# A helical minibinder against a predicted nucleotidyltransferase

The starting design is a 65-residue minibinder, a short loop followed by two helices, that lays its first helix against a predicted nucleotidyltransferase from Ectothiorhodospiraceae.

Target sequence: MPPVTFSPEQHQAIQALARRHGWCLVILFGSTAREGAGRDIDLAVLPKCVPDFMTQARWLRQLEEILPGPVDLLVLHDGTGPLIRYHVFRDGLCLHEEEPGRFDREQDRAFFLYADSVQFQKHAEEPLYP

Starting binder sequence: ENLTAEEMELDFPYLKRMLERKMQKAIAAGMDKKEAKKIFSEIYLENKPEFEEALAKKRAEEAAQ

The middle of the interface is hydrophobic. Binder L15, M18, L19, K22 and I43 gather around target F53, while binder L3, M8, F12, L15 and N47 cover target M54. Binder Y14 lies across target A57, L60 and R61. Salt bridges flank this patch: on one side, binder E7 pairs with target R58, and binder D11 with target R58 and R61; on the other, binder R17, R21 and K25 pair with target E64, D40 and D72, respectively.

All structures and binding effects here are computed, and would take experiments to confirm. Each round makes substitutions in the parent, the best binder up to that point.

## The face of the first helix

Round 1 introduces L3Q/D11F and scores far below the parent. Binder L3, in the opening loop, rests on target M54, and binder D11 offers its carboxylate to target R58 and R61. Glutamine is more polar than leucine, and phenylalanine puts a bulky neutral ring where a charge was paired. Either could be costly, but the variant cannot be placed reliably on the target, so its contacts are unknown.

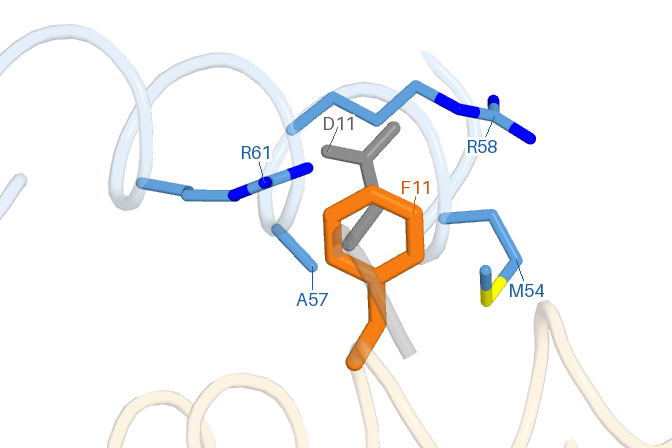
Binder D11F, with the old side chain in gray, the new one in orange, and target M54, A57, R58 and R61 in blue. Each close-up shows one of several predicted models, with close polar atoms joined by dashes; only those that persist from model to model count as bonds in the text.

In round 2, E1V/Y14T/R17Y/K25I also scores far below the parent. Binder E1 only grazes target R58, but the other positions are well engaged. Threonine is too small to cover the surface that binder Y14 spans, and replacing binder R17 and K25 removes the charges paired with target E64 and D72. No dependable binding arrangement emerges, plausibly because packing and charge pairing are sacrificed together.

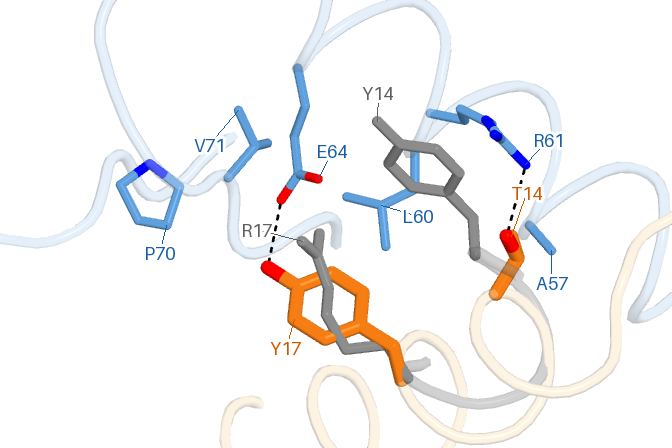
Binder Y14T/R17Y beside target A57, L60, R61, E64, P70 and V71.

## Around target F53 and M54

K22R/E35V/E46V/R59E, in round 3, scores about level with the parent. Binder K22 leans on target F53, whereas arginine in its place hydrogen bonds to target Q56, perhaps an even exchange. The other substitutions lie in helix 2 and have no lasting contact with the target before or after. The parent is retained.

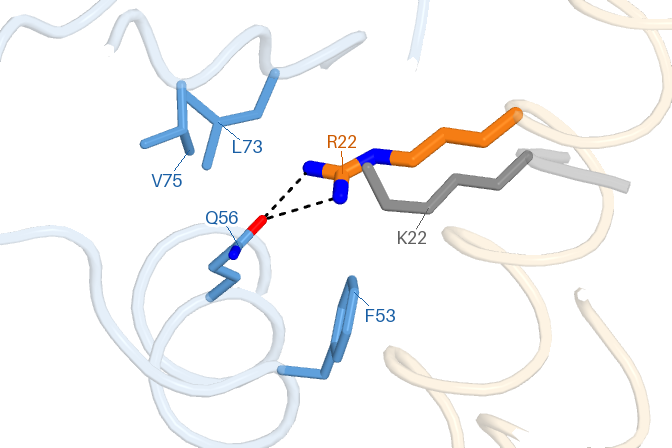
Binder K22R with target F53, Q56, L73 and V75.

Round 4 tries R21K/K22M, which again scores about the same and is not kept. Lysine at binder position 21 preserves the salt bridge to target D40, and methionine at 22 still lies against target F53. Lysine can pack through its hydrocarbon stem, which may be why the similarly long, flexible methionine fills the same role.

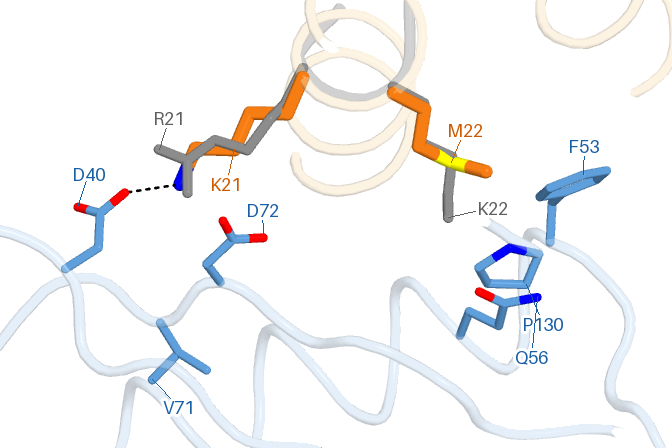
Binder R21K/K22M with target D40, F53, Q56, V71, D72 and P130.

With D11E/M18T/R21H/N47P, round 5 scores far below the parent. The complex is too uncertain to read, so only the old contacts offer clues. Glutamate keeps the charge of binder D11 but changes its reach toward target R58 and R61. Threonine lacks the length with which binder M18 meets target F53, Q56 and L60, and a mostly neutral histidine is a poorer partner for target D40. Proline may distort helix 2 where binder N47 meets target M54.

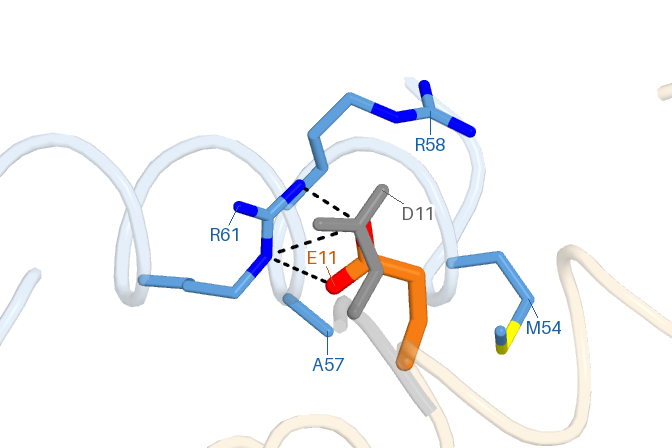
Binder D11E facing target M54, A57, R58 and R61.

Round 6 brings M8F/M23R, which scores above the parent and replaces it. Binder M8 sits against target M54, but the new phenylalanine only brushes target R58, and binder F51 now settles on target M54. Position 23, also in helix 1, makes no persistent contact in either form. Repacking around target M54 may contribute, though neither substitution can be credited alone.

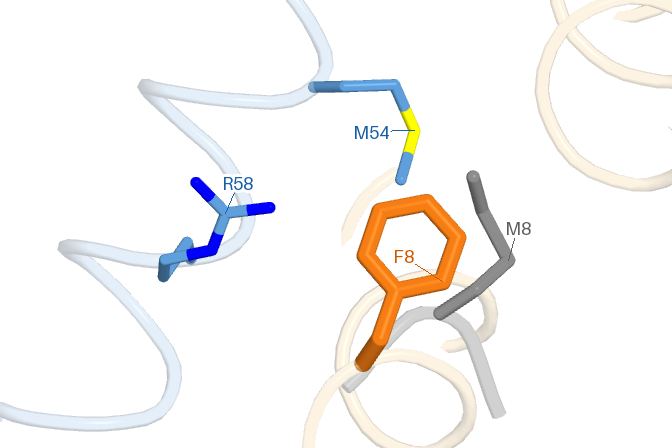
Binder M8F near target M54 and R58.

In round 7, K22M/Y44F scores below this new parent. Methionine again maintains the contact with target F53, and binder position 44 in helix 2 has no regular partner on the target either way. The visible change is indirect: binder F51 leaves target M54, and binder N47 returns to it. Since K22M is tolerated in round 4, the missing tyrosine hydroxyl is a suspect, but the parent and the accompanying substitution both differ.

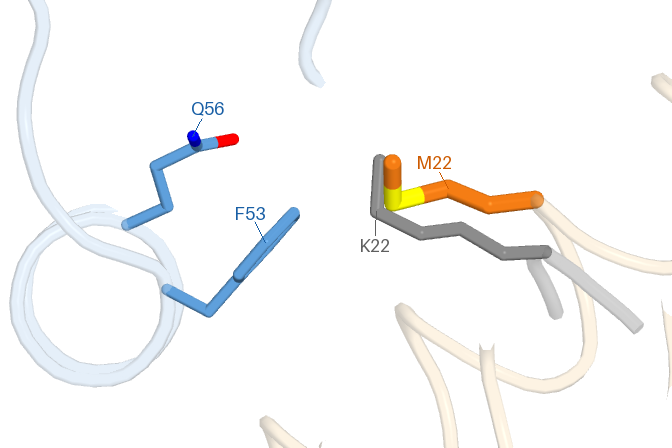
Binder K22M beside target F53 and Q56.

## Target R58, R61 and the binder's periphery

Round 8 combines F8Y/L10F/D11L/R21Y and scores far below the parent. Binder D11 loses the charge that pairs with target R58 and R61, and binder R21 the charge that now pairs with both target D40 and D72. A larger ring replaces binder L10 against target R61, while position 8, at the fringe of target R58, gains a hydroxyl. The variant has no trustworthy placement, and neutralizing both flanks is a likely reason.

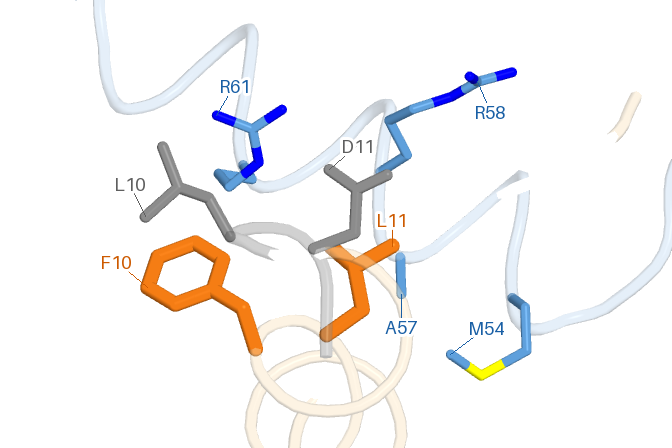
Binder L10F/D11L with target M54, A57, R58 and R61.

P13I/F40Y scores above the parent in round 9 and is carried forward. Neither position holds a contact with the target, before or after. Elsewhere, binder Y14 gains a hydrogen bond to target E64, and binder F51 comes away from target M54, so that contact appears dispensable. Proline lacks the backbone NH needed for helical hydrogen bonding, and removing it from helix 1 may help position the neighboring Y14. The new tyrosine in helix 2 could also contribute.

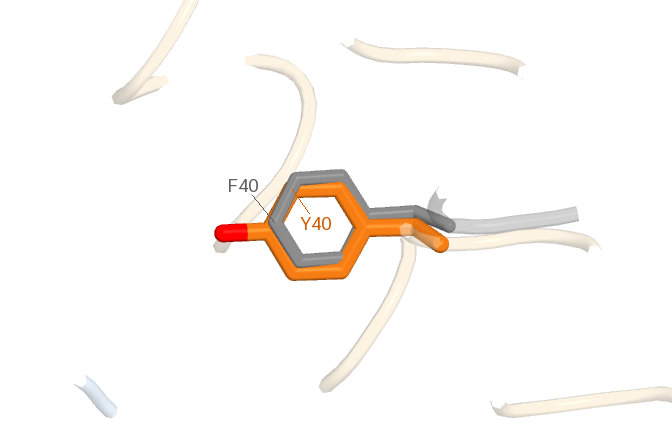
Binder F40Y, with no target residue near enough to be drawn.

Round 10 makes E1Q/L3R in the opening loop, and the result scores below the parent. Binder E1 gives up a glancing contact with target R20. Binder L3, which by now rests on target R58, becomes an arginine that brings its own positive charge close to that residue. Repulsion is a reasonable explanation, and the disturbance seems to spread: binder D11 loses its salt bridge to target R58, and binder F8 loses the packing on target M54 that it has in this parent.

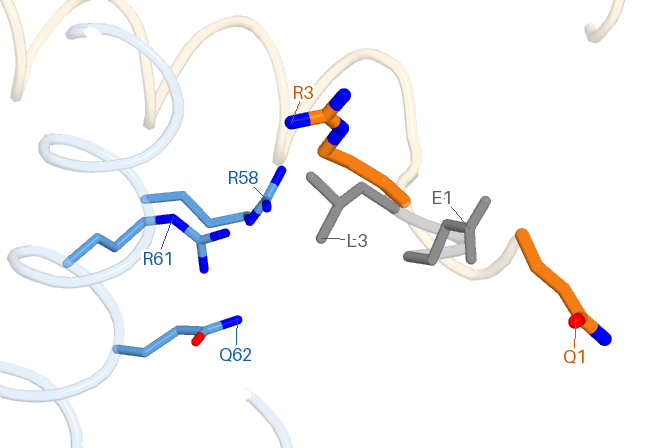
Binder E1Q/L3R near target R58, R61 and Q62.

The pair in round 11, E7R/D11A, scores far below the parent. Alanine removes the carboxylate that bridges to target R58 and R61, while binder E7, lightly touching target R61, turns positive. The new contacts cannot be assigned with confidence, but an acidic stretch of helix has become basic opposite the target's arginines, a probable mismatch.

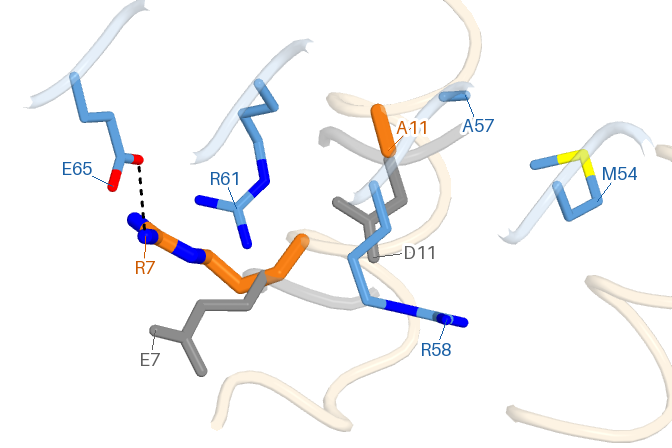
Binder E7R/D11A with target M54, A57, R58, R61 and E65.

Round 12 introduces E6K/F8M/E20G/K34D, which scores above the parent and takes its place. Binder position 8 returns to methionine and lets go of target M54. Positions 6 and 20 in helix 1 and 34 in helix 2 form no sustained target contact in either version. Unchanged residues gain packing instead: binder E7 and D11 on target R61, and binder K22 on target F53. The helix may be seated better, but the contacts do not reveal which substitution is responsible.

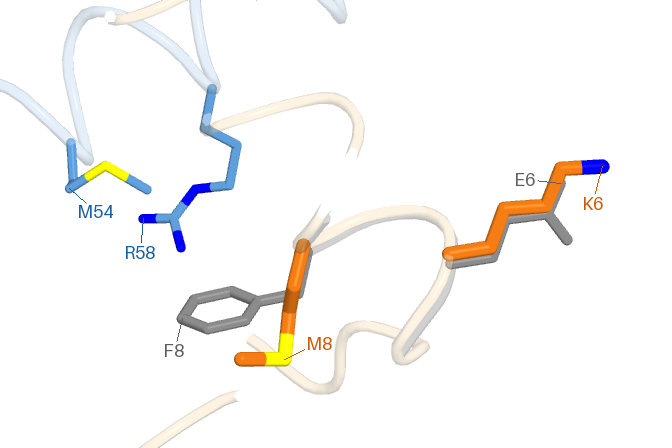
Binder E6K/F8M with target M54 and R58.

In round 13, L3R/N47G scores below the parent. Arginine at binder position 3 packs against target R58 as leucine does, but again puts like charges together. Glycine abandons the faint contact of binder N47 with target M54 and may loosen helix 2. L3R has now fared poorly with different companions, which strengthens the case for repulsion without isolating it.

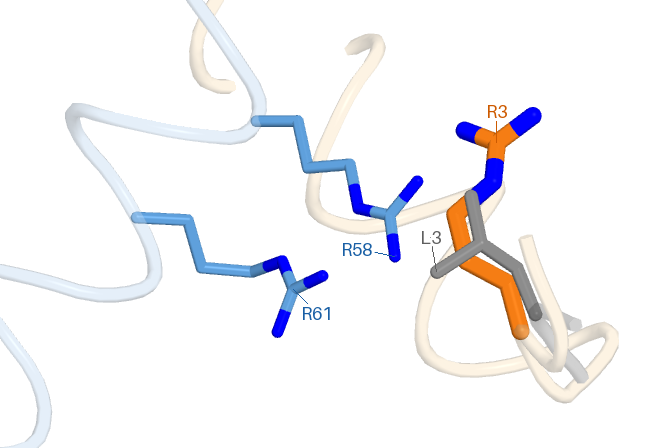
Binder L3R beside target R58 and R61.

## The groove of contacts from target F53 to E64

L15V/K22E, in round 14, scores far below the parent. Binder L15 spans target F53 and M54, whereas the shorter valine meets target M54 and A57. Glutamate at binder position 22 loses lysine's contact with target F53 and finds no stable replacement. Binder M18 gains packing on target L60, but both substituted positions have withdrawn from target F53, suggesting that coverage of this ring matters.

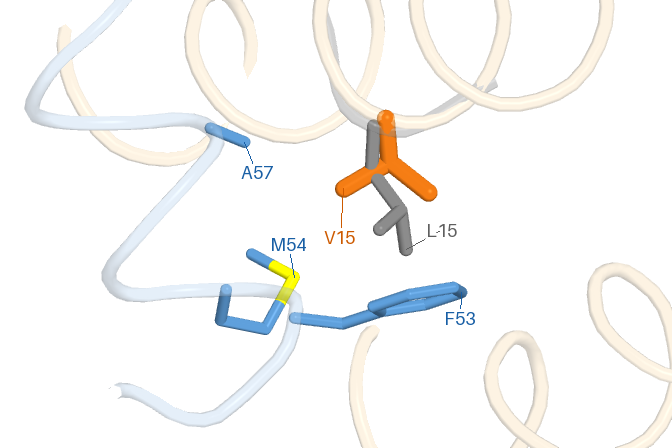
Binder L15V with target F53, M54 and A57.

Round 15 tests E1Q/Y14D/A26K/N47M and likewise scores far below the parent. There, binder Y14 lies against target A57, L60, R61 and E64 and hydrogen bonds to the last of these. Aspartate removes the ring and would set a negative charge near that glutamate. Binder E1, now salt bridged to target R20 and hydrogen bonded to target Q62, loses its charge, while binder A26 and N47 only skim target L128 and M54. Y14D seems the likeliest cause, although there is no reliable model of the complex to confirm it.

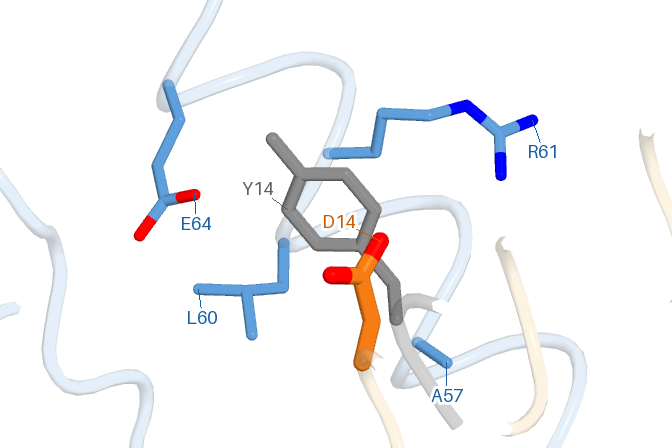
Binder Y14D facing target A57, L60, R61 and E64.

For round 16 the substitutions are D11V/I39V, and the design scores far below the parent. Binder D11 packs against target R58 and R61 and forms a salt bridge with the latter, whereas valine touches target A57 instead. Binder E7 slips off target R61 and binder K22 off target F53. New packing of binder M18 on target L60 and a salt bridge from binder K25 to target D42 apparently do not compensate. Because I39V is a conservative change in helix 2 with no steady contact, the loss of aspartate is the more probable cause.

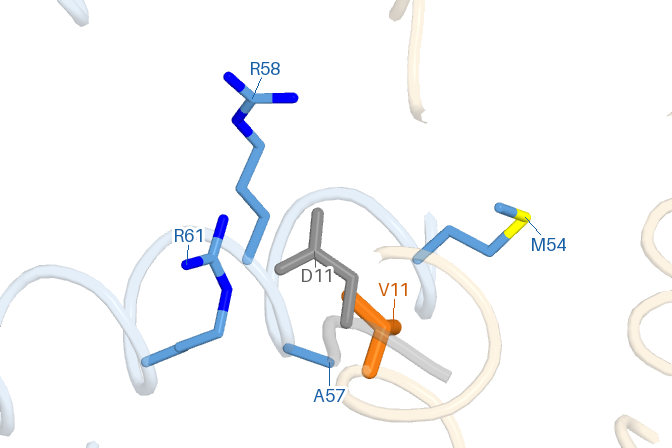
Binder D11V with target M54, A57, R58 and R61.

## The interface as a whole

The best design is the one from round 12, which scores far above the start and has a confidently predicted interface.

Final binder sequence: ENLTAKEMELDFIYLKRMLGRKRQKAIAAGMDKDEAKKIYSEIYLENKPEFEEALAKKRAEEAAQ

It carries E6K/P13I/E20G/M23R/K34D/F40Y, with position 8 back at methionine. None of these residues makes a steady target contact, so the predicted gain in binding seems to be indirect.

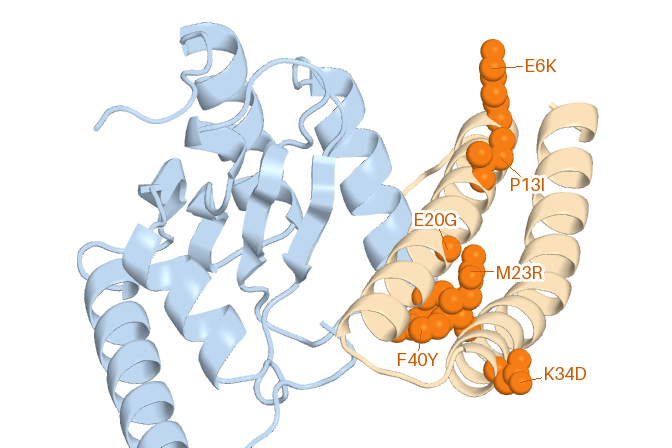
The final complex, with the target in pale blue, the binder in pale orange, and side chains that differ from the start as orange spheres.

The predictions favor a helix with a hydrophobic center and oppositely charged flanks, although every round changes several residues and individual roles remain inferences. At the center, binder F12, L15, M18, L19 and I43 supply sizable nonpolar side chains for target F53 and M54. A long side chain suits binder position 22, and tyrosine at 14 offers both a ring for packing and a hydroxyl for target E64.

Toward target R58 and R61, the favored binder has aspartate at 11, supported by E7, L3 and L10, with E1 reaching target R20. Every variant that replaces D11 scores far below its parent, even the one with glutamate. On the other flank, positive side chains at binder 17, 21 and 25 match target E64, D40 and D72.

The predictions disfavor positive charge at binder positions 3 and 7, smaller side chains at 14, 15 and 18, and an acid at 22. They favor preserving this contact face and varying the residues around it.